User: The target is a response regulator from Chloroflexota, possibly just one domain of it.

Target sequence: MREFLAMTNRPSSSNNDMSVPNTSILQDQDSDTKSRHKVLIIEDTQELAEILQATLRRMNLTVFHASHGIRALEVYDAEHPDLVLLDIALPDMQGWKVLDTIKEQRRGGKLPIIIVITAYGDPANRLMGKLQEVHSYLVKPFTPDEIERAVAKALGLDRR

Starting 72-residue minibinder: QPPRKLNPRERRRARKELIRKARKLIKIIKKEKGGGELTPKDKDDVMDFFNIEYLIIGDPDLAALARRLLNQ

Predicted structure:
Amino acid sequence: MREFLAMTNRPSSSNNDMSVPNTSILQDQDSDTKSRHKVLIIEDTQELAEILQATLRRMNLTVFHASHGIRALEVYDAEHPDLVLLDIALPDMQGWKVLDTIKEQRRGGKLPIIIVITAYGDPANRLMGKLQEVHSYLVKPFTPDEIERAVAKALGLDRR
Amino acid sequence: QPPRKLNPRERRRARKELIRKARKLIKIIKKEKGGGELTPKDKDDVMDFFNIEYLIIGDPDLAALARRLLNQ
């Protein structure tokens, strides 16, 4: 039962094709992970998501990314990030609903820090950000420096 | 997964609800700008608007109406 999850299709021709039993496959056991904050980026634009990932990784953060709200909720449930960058404009569900779902799943437990990143700067969306008690509300376009400052402040990392 | 298309009866009902929710939302926006305290009911009313906005996202005329209402 347990071993049947492993591929029995051994590489017959190449030694190095990934079935390599090694710590690199079990890589999530780094020696001081308690010092690294986990951040989830919920953003459907691939180019922006790549910039955000690179920016946050340079800050020594563990970074997850989801391009859809449903997938984001799966990643959230699995990884329990300390901070979420949430784009309200998602292709599969209402962005504010993602936040409601996170709050409902926690039911009084510890909530992540929420930073909204959105093209929507209108009063209604800003008001919802206030009502949802998000930490910061960033309207596109913004620079990598602006994201870095907002995340660092939210996580208490601003003294470098 | 975008929501399904609305039939004409559903569309007329959604239009009426959109306008009603937008009027509540506008009052709440003005209340907040004027320094008034927001209540849990205010949060529910604001969320109700976004829920119906999402429901109508596949209808171009209703989506345009929602955007016009948000810009008042």

Where is the site?

Reply: It spans two helical stretches of the target, around Trp96 and Met128, and their neighboring loops. All structures and binding outcomes here are computed rather than measured.

User: Binder Phe50 rests against target Trp96, Ala124, Asn125 and Met128. Is predicted binding weaker or stronger with F50Y?

Reply: Much weaker. Tyrosine keeps those neighbors, reaches target Gln94 and hydrogen-bonds to Ala124 and Asn125. Those bonds may not repay the cost of burying its hydroxyl.

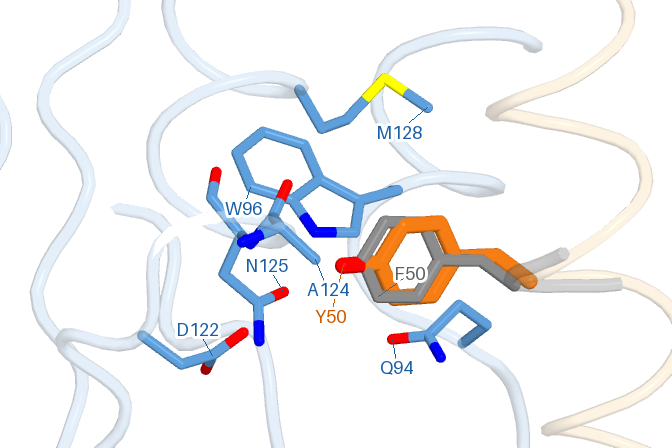
F50Y beside target Trp96, Ala124, Asn125 and Met128, with the old side chain gray, the new orange and target residues blue. Here and below, any dashes link polar atoms that lie close in one sampled model; a bond that most other predictions lack is treated as absent in the text.

User: Binder Ile28 touches target Leu127, and binder Asp42 grazes target Leu131. Does I28F with D42T weaken or strengthen the modelled grip?

Reply: It weakens it greatly, and no reliable pose is predicted. The ring may be too bulky, though either edit could be responsible.

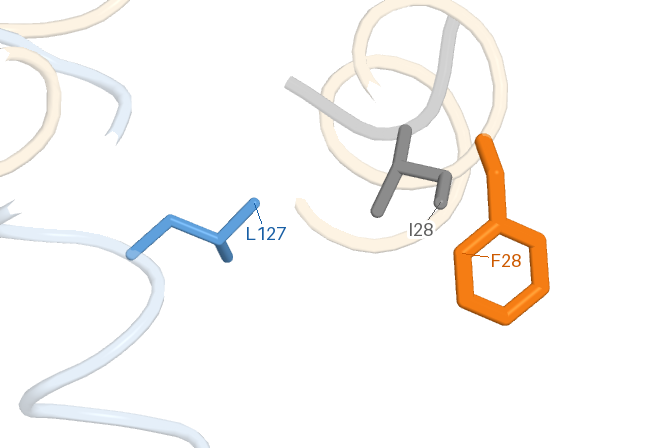
I28F overlaid on the earlier pose, beside target Leu127.

User: Binder Glu32 contacts target Leu127 and Lys130, and binder Val46 meets target Leu127, Met128 and Leu131. Do E32D and V46I, with F50V nearby, reduce predicted affinity?

Reply: Yes, it seems to fall sharply. Binder Asp32 keeps the salt bridge to target Lys130, and Ile46 trades target Leu131 for Ala124, but Val50 reaches only Ala124. Lost packing is a plausible cause, though no edit is isolated.

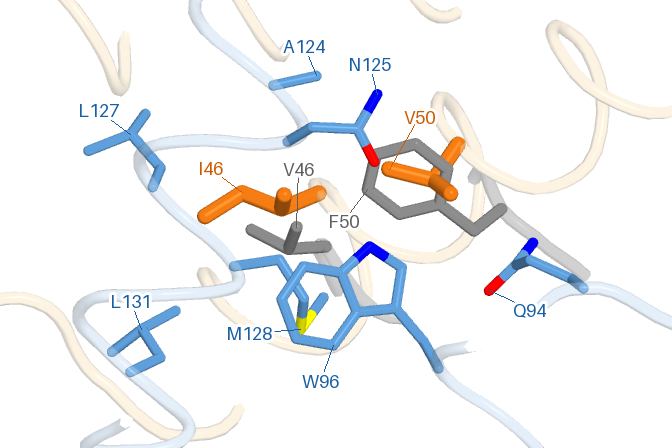
F50V and V46I near target Trp96, Ala124, Leu127 and Met128.

User: Binder Asn51 and Glu53, in the second helix, have no lasting target contacts. Weaker or stronger with N51D and E53Q?

Reply: Stronger, as predicted, and this variant becomes the running best. Binder Asp51 forms a salt bridge with target Lys97, while Gln53 finds no steady partner. The charge pair probably helps, but removing the glutamate's charge could also contribute.

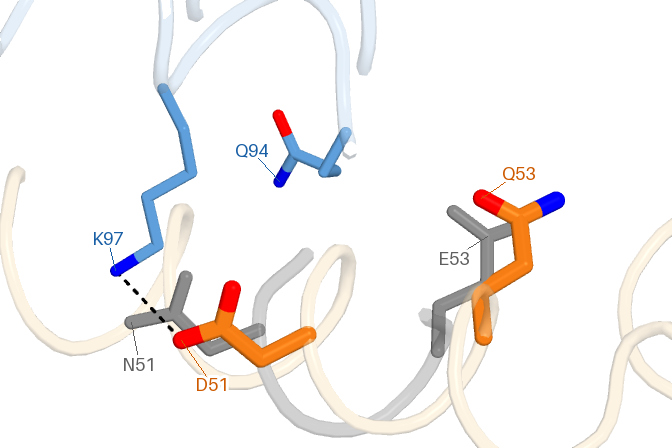
N51D and E53Q with target Gln94 and Lys97.

User: Binder Leu25, in the first helix, sits against target Ala124. What does L25E do to the computed grip?

Reply: It weakens it severely, leaving no dependable predicted pose. Burying a carboxylate against alanine's methyl group is probably costly.

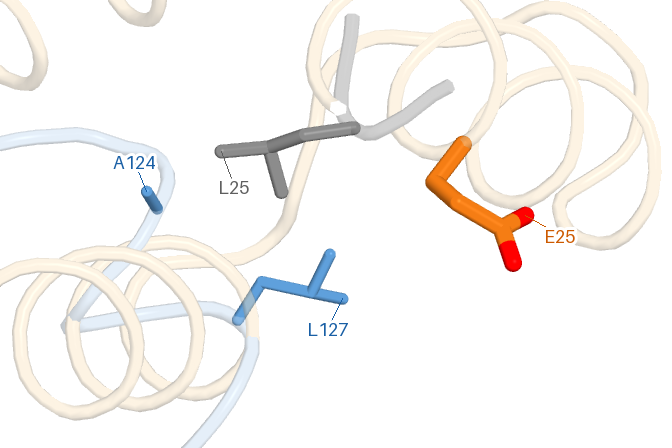
L25E overlaid on the earlier pose, near target Ala124 and Leu127.

User: Binder Gln1 shares a backbone hydrogen bond with target Asp92. Does Q1L reduce predicted affinity?

Reply: No, it seems steady, and the edit is not kept. Leucine loses that bond and just brushes target Pro91, suggesting this terminus contributes little.

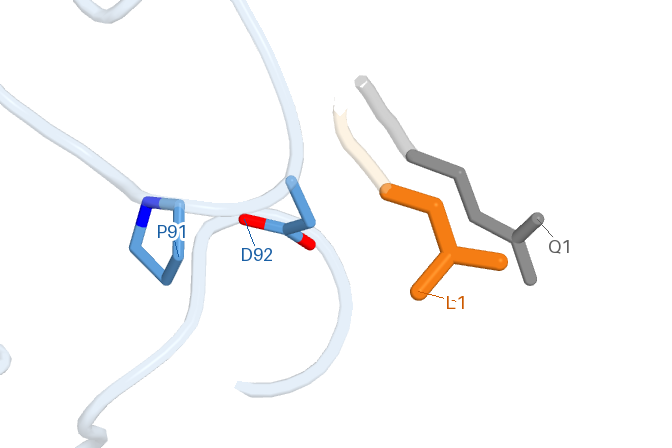
Q1L beside target Pro91 and Asp92.

User: Binder Phe50 lies among target Gln94, Trp96, Ala124, Asn125 and Met128, and binder Asp51 pairs with target Lys97. Weaker or stronger with F50A and D51Q?

Reply: Much weaker in the prediction, with no trustworthy pose. Losing both a large hydrophobic side chain and a charge pair probably removes too much support.

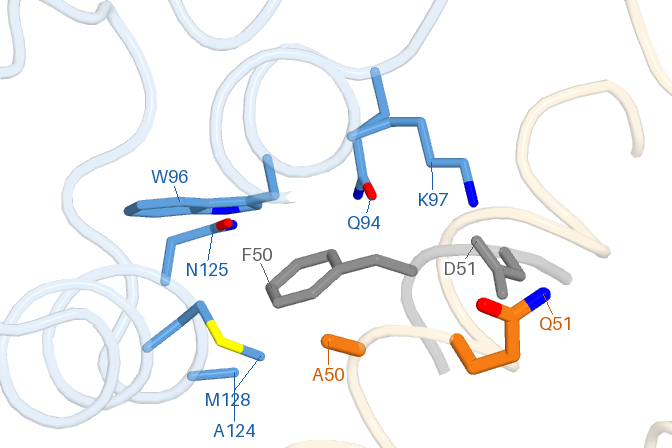
F50A and D51Q near target Trp96, Lys97 and Met128.

User: Does F50S alone, replacing that same ring, loosen or tighten the modelled grip?

Reply: It loosens it greatly. Serine only skims the ring's former neighbors and misses target Met128. It is probably too small and polar for this pocket.

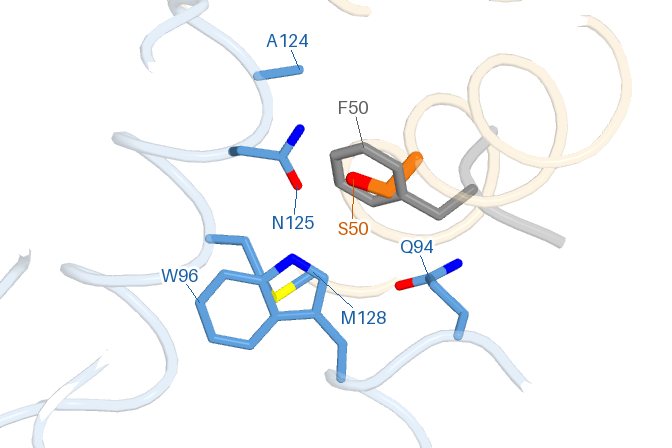
F50S among target Gln94, Trp96, Ala124, Asn125 and Met128.

User: Does I28V, shortening the binder isoleucine against target Leu127, reduce expected affinity?

Reply: Yes, it seems to drop steeply. The binder adopts a different pose, with Val28 against target Lys130. Isoleucine's extra carbon may help seat the first helix.

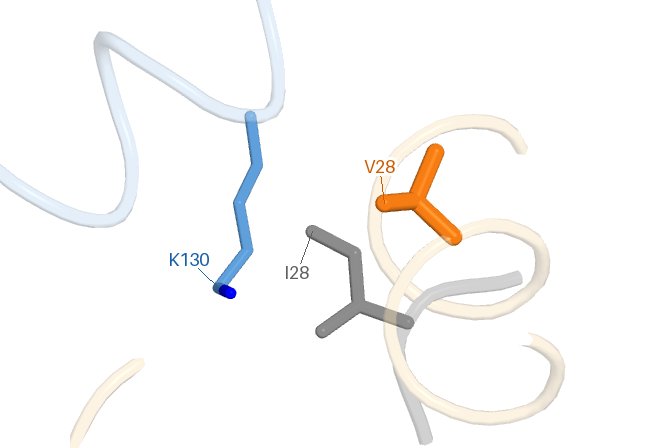
I28V near target Lys130, with the old binder overlaid on the new pose.

User: Binder Met47 touches target Trp96, Lys97 and Met128. Binder Tyr54 lies against target Met93 and Gln94 and hydrogen-bonds to Asp92's backbone. Weaker or stronger with M47Q and Y54S?

Reply: Neither, by prediction, so the running best stays. Binder Gln47 hydrogen-bonds to target Asp100, while Ser54 hardly reaches target Gln94. A gain may be offsetting a loss.

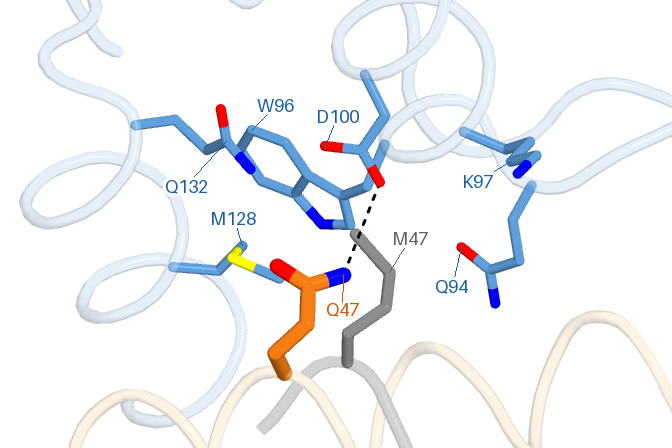
M47Q near target Trp96, Lys97, Asp100 and Met128.

User: How does Y54V alone, replacing that tyrosine beside the target loop, affect the predicted grip?

Reply: It weakens it greatly. Valine touches only target Gln94 and loses the hydrogen bond. Since serine was tolerated alongside M47Q, size may not be the whole explanation; valine's branched shape also tends to suit helices poorly.

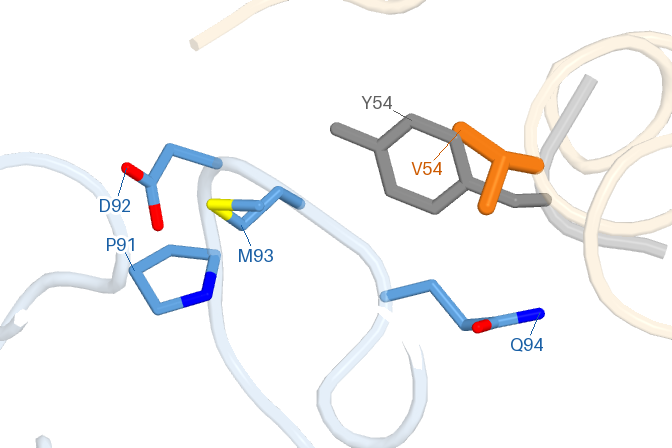
Y54V beside target Pro91, Asp92, Met93 and Gln94.

User: Does I28T, at the binder's contact with target Leu127, reduce computed affinity?

Reply: Yes, it seems far lower, and no convincing pose emerges. Threonine is shorter and more polar than isoleucine, probably a poor match for leucine.

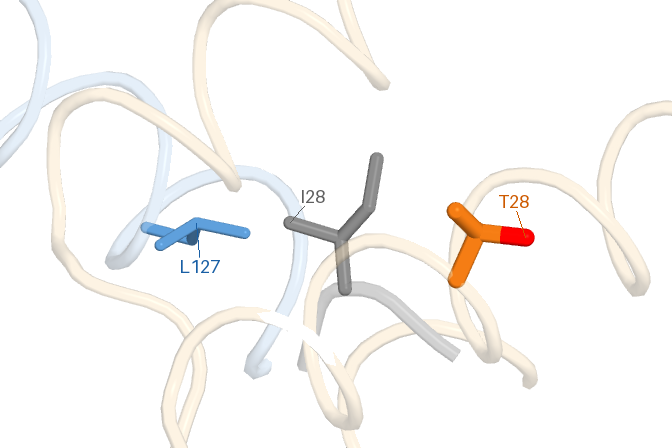
I28T overlaid on the earlier pose, beside target Leu127.

User: Weaker or stronger with F50L, replacing the binder's ring against target Trp96 and Met128?

Reply: Predicted binding is stronger, making this the running best. Leucine gives up target Trp96, keeps Ala124, Asn125 and Met128, and hydrogen-bonds through its backbone to Gln94. Binder Lys43 and Phe49 gain packing against target Met128 and Ala124 respectively, so the smaller hydrophobic side chain may let the helix settle better.

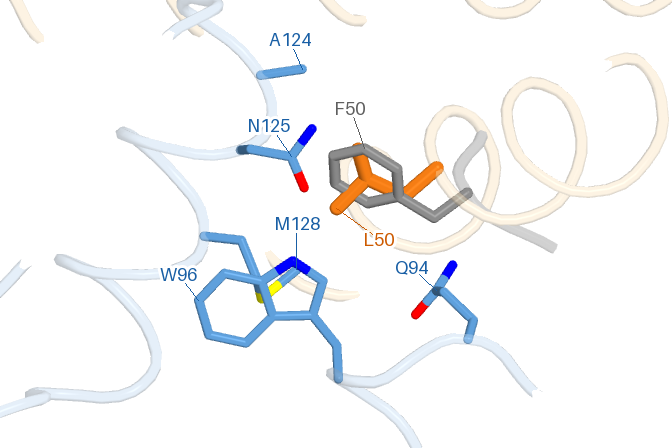
F50L among target Gln94, Trp96, Ala124, Asn125 and Met128.

User: Binder Arg68, in the third helix, has no persistent target contact. Does R68E weaken or strengthen the modelled grip?

Reply: It weakens it. Glutamate has no partner either. Elsewhere, binder Leu50 gains target Trp96 and binder Tyr54 loses a hydrogen bond to target Leu90, but the contacts do not clearly explain the result.

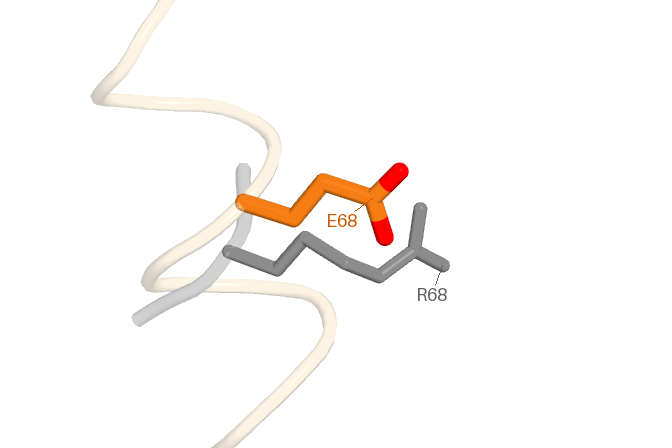
R68E, with no target residue close enough to draw.

User: Binder Tyr54 now hydrogen-bonds to the backbone of target Leu90, Pro91 and Met93. Does Y54R reduce predicted affinity?

Reply: No, it seems unchanged, and tyrosine stays. Arginine bonds to the same residues and likewise lies against target Met93 and Gln94, suggesting another long hydrogen-bond donor can serve.

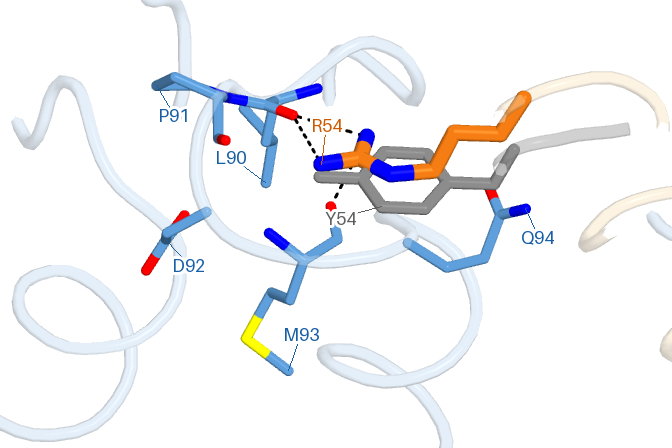
Y54R along target Leu90 through Gln94.

User: Binder Ile29 lightly touches target Pro123 and Leu127, while binder Ile26 and Ala66 lack steady target contacts. Weaker or stronger with I26K, I29L and A66E?

Reply: Stronger in the prediction, and all three are carried forward. Binder Leu29 sits more fully against both target residues, while Lys26 and Glu66 find no partners. Binder Leu38 also reaches target Leu127, and binder Gln53 hydrogen-bonds to target Asp122. Better packing is plausible, but no single edit can be credited.

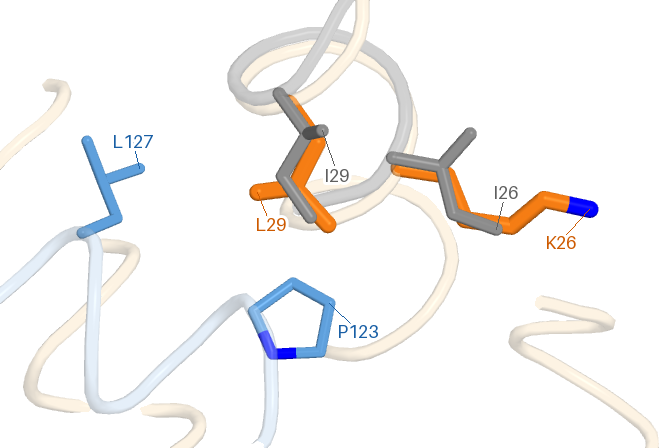
I29L and I26K with target Pro123 and Leu127.

User: Binder Val46 touches target Met128, and binder Leu50 touches target Ala124, Asn125 and Met128. Does V46A with L50F loosen or tighten the expected grip?

Reply: It loosens it. The ring regains packing against target Gln94 and Trp96, but alanine scarcely reaches Met128, and the contacts binder Lys43 and Phe49 gained with leucine disappear. Both edits may contribute.

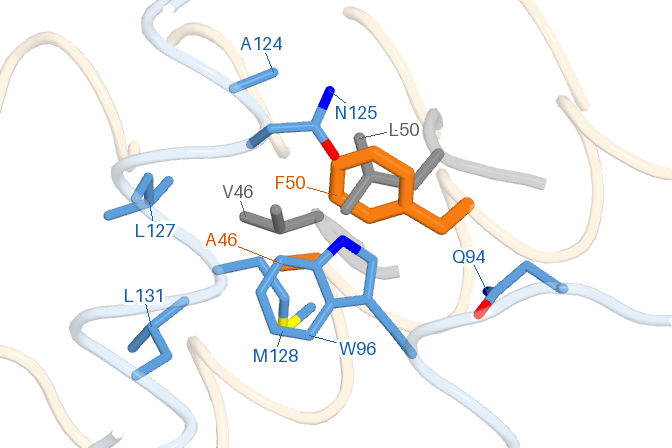
L50F and V46A near target Trp96, Ala124, Met128 and Leu131.

User: Which design is best overall?

Reply: The variant carrying I26K, I29L, F50L, N51D, E53Q and A66E. It is predicted to bind far better than the start, with a confidently modelled interface.

Final sequence: QPPRKLNPRERRRARKELIRKARKLKKILKKEKGGGELTPKDKDDVMDFLDIQYLIIGDPDLAALERRLLNQ

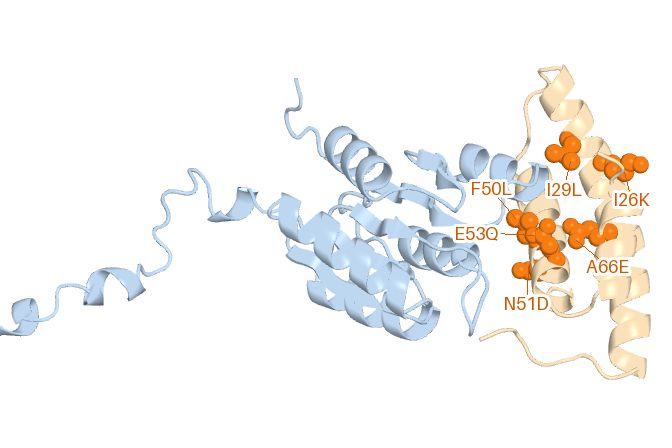
The final complex, with the target pale blue, the binder pale orange and side chains that differ from the start as orange spheres.

User: What does this target want from a binder?

Reply: The predictions favor hydrophobic cover over target Pro123, Ala124, Leu127, Met128 and Leu131, supplied by binder Leu25, Leu29, Leu38, Val46, Phe49 and Leu50. Leucine fares best of the residues tried at binder position 50, and isoleucine at 28, although Ile28 is not among the final contacts.

Around that patch, they favor complementary polar groups: binder Asp51 with target Lys97, binder Glu32 with target Lys130, and binder Gln53 with target Asp122, though none was tested alone. Tyrosine or arginine at binder position 54 suits the target loop's backbone.

In the binder, they argue against tyrosine or small residues at 50, shorter side chains at 28, valine at 54, and glutamate at 25 or 68.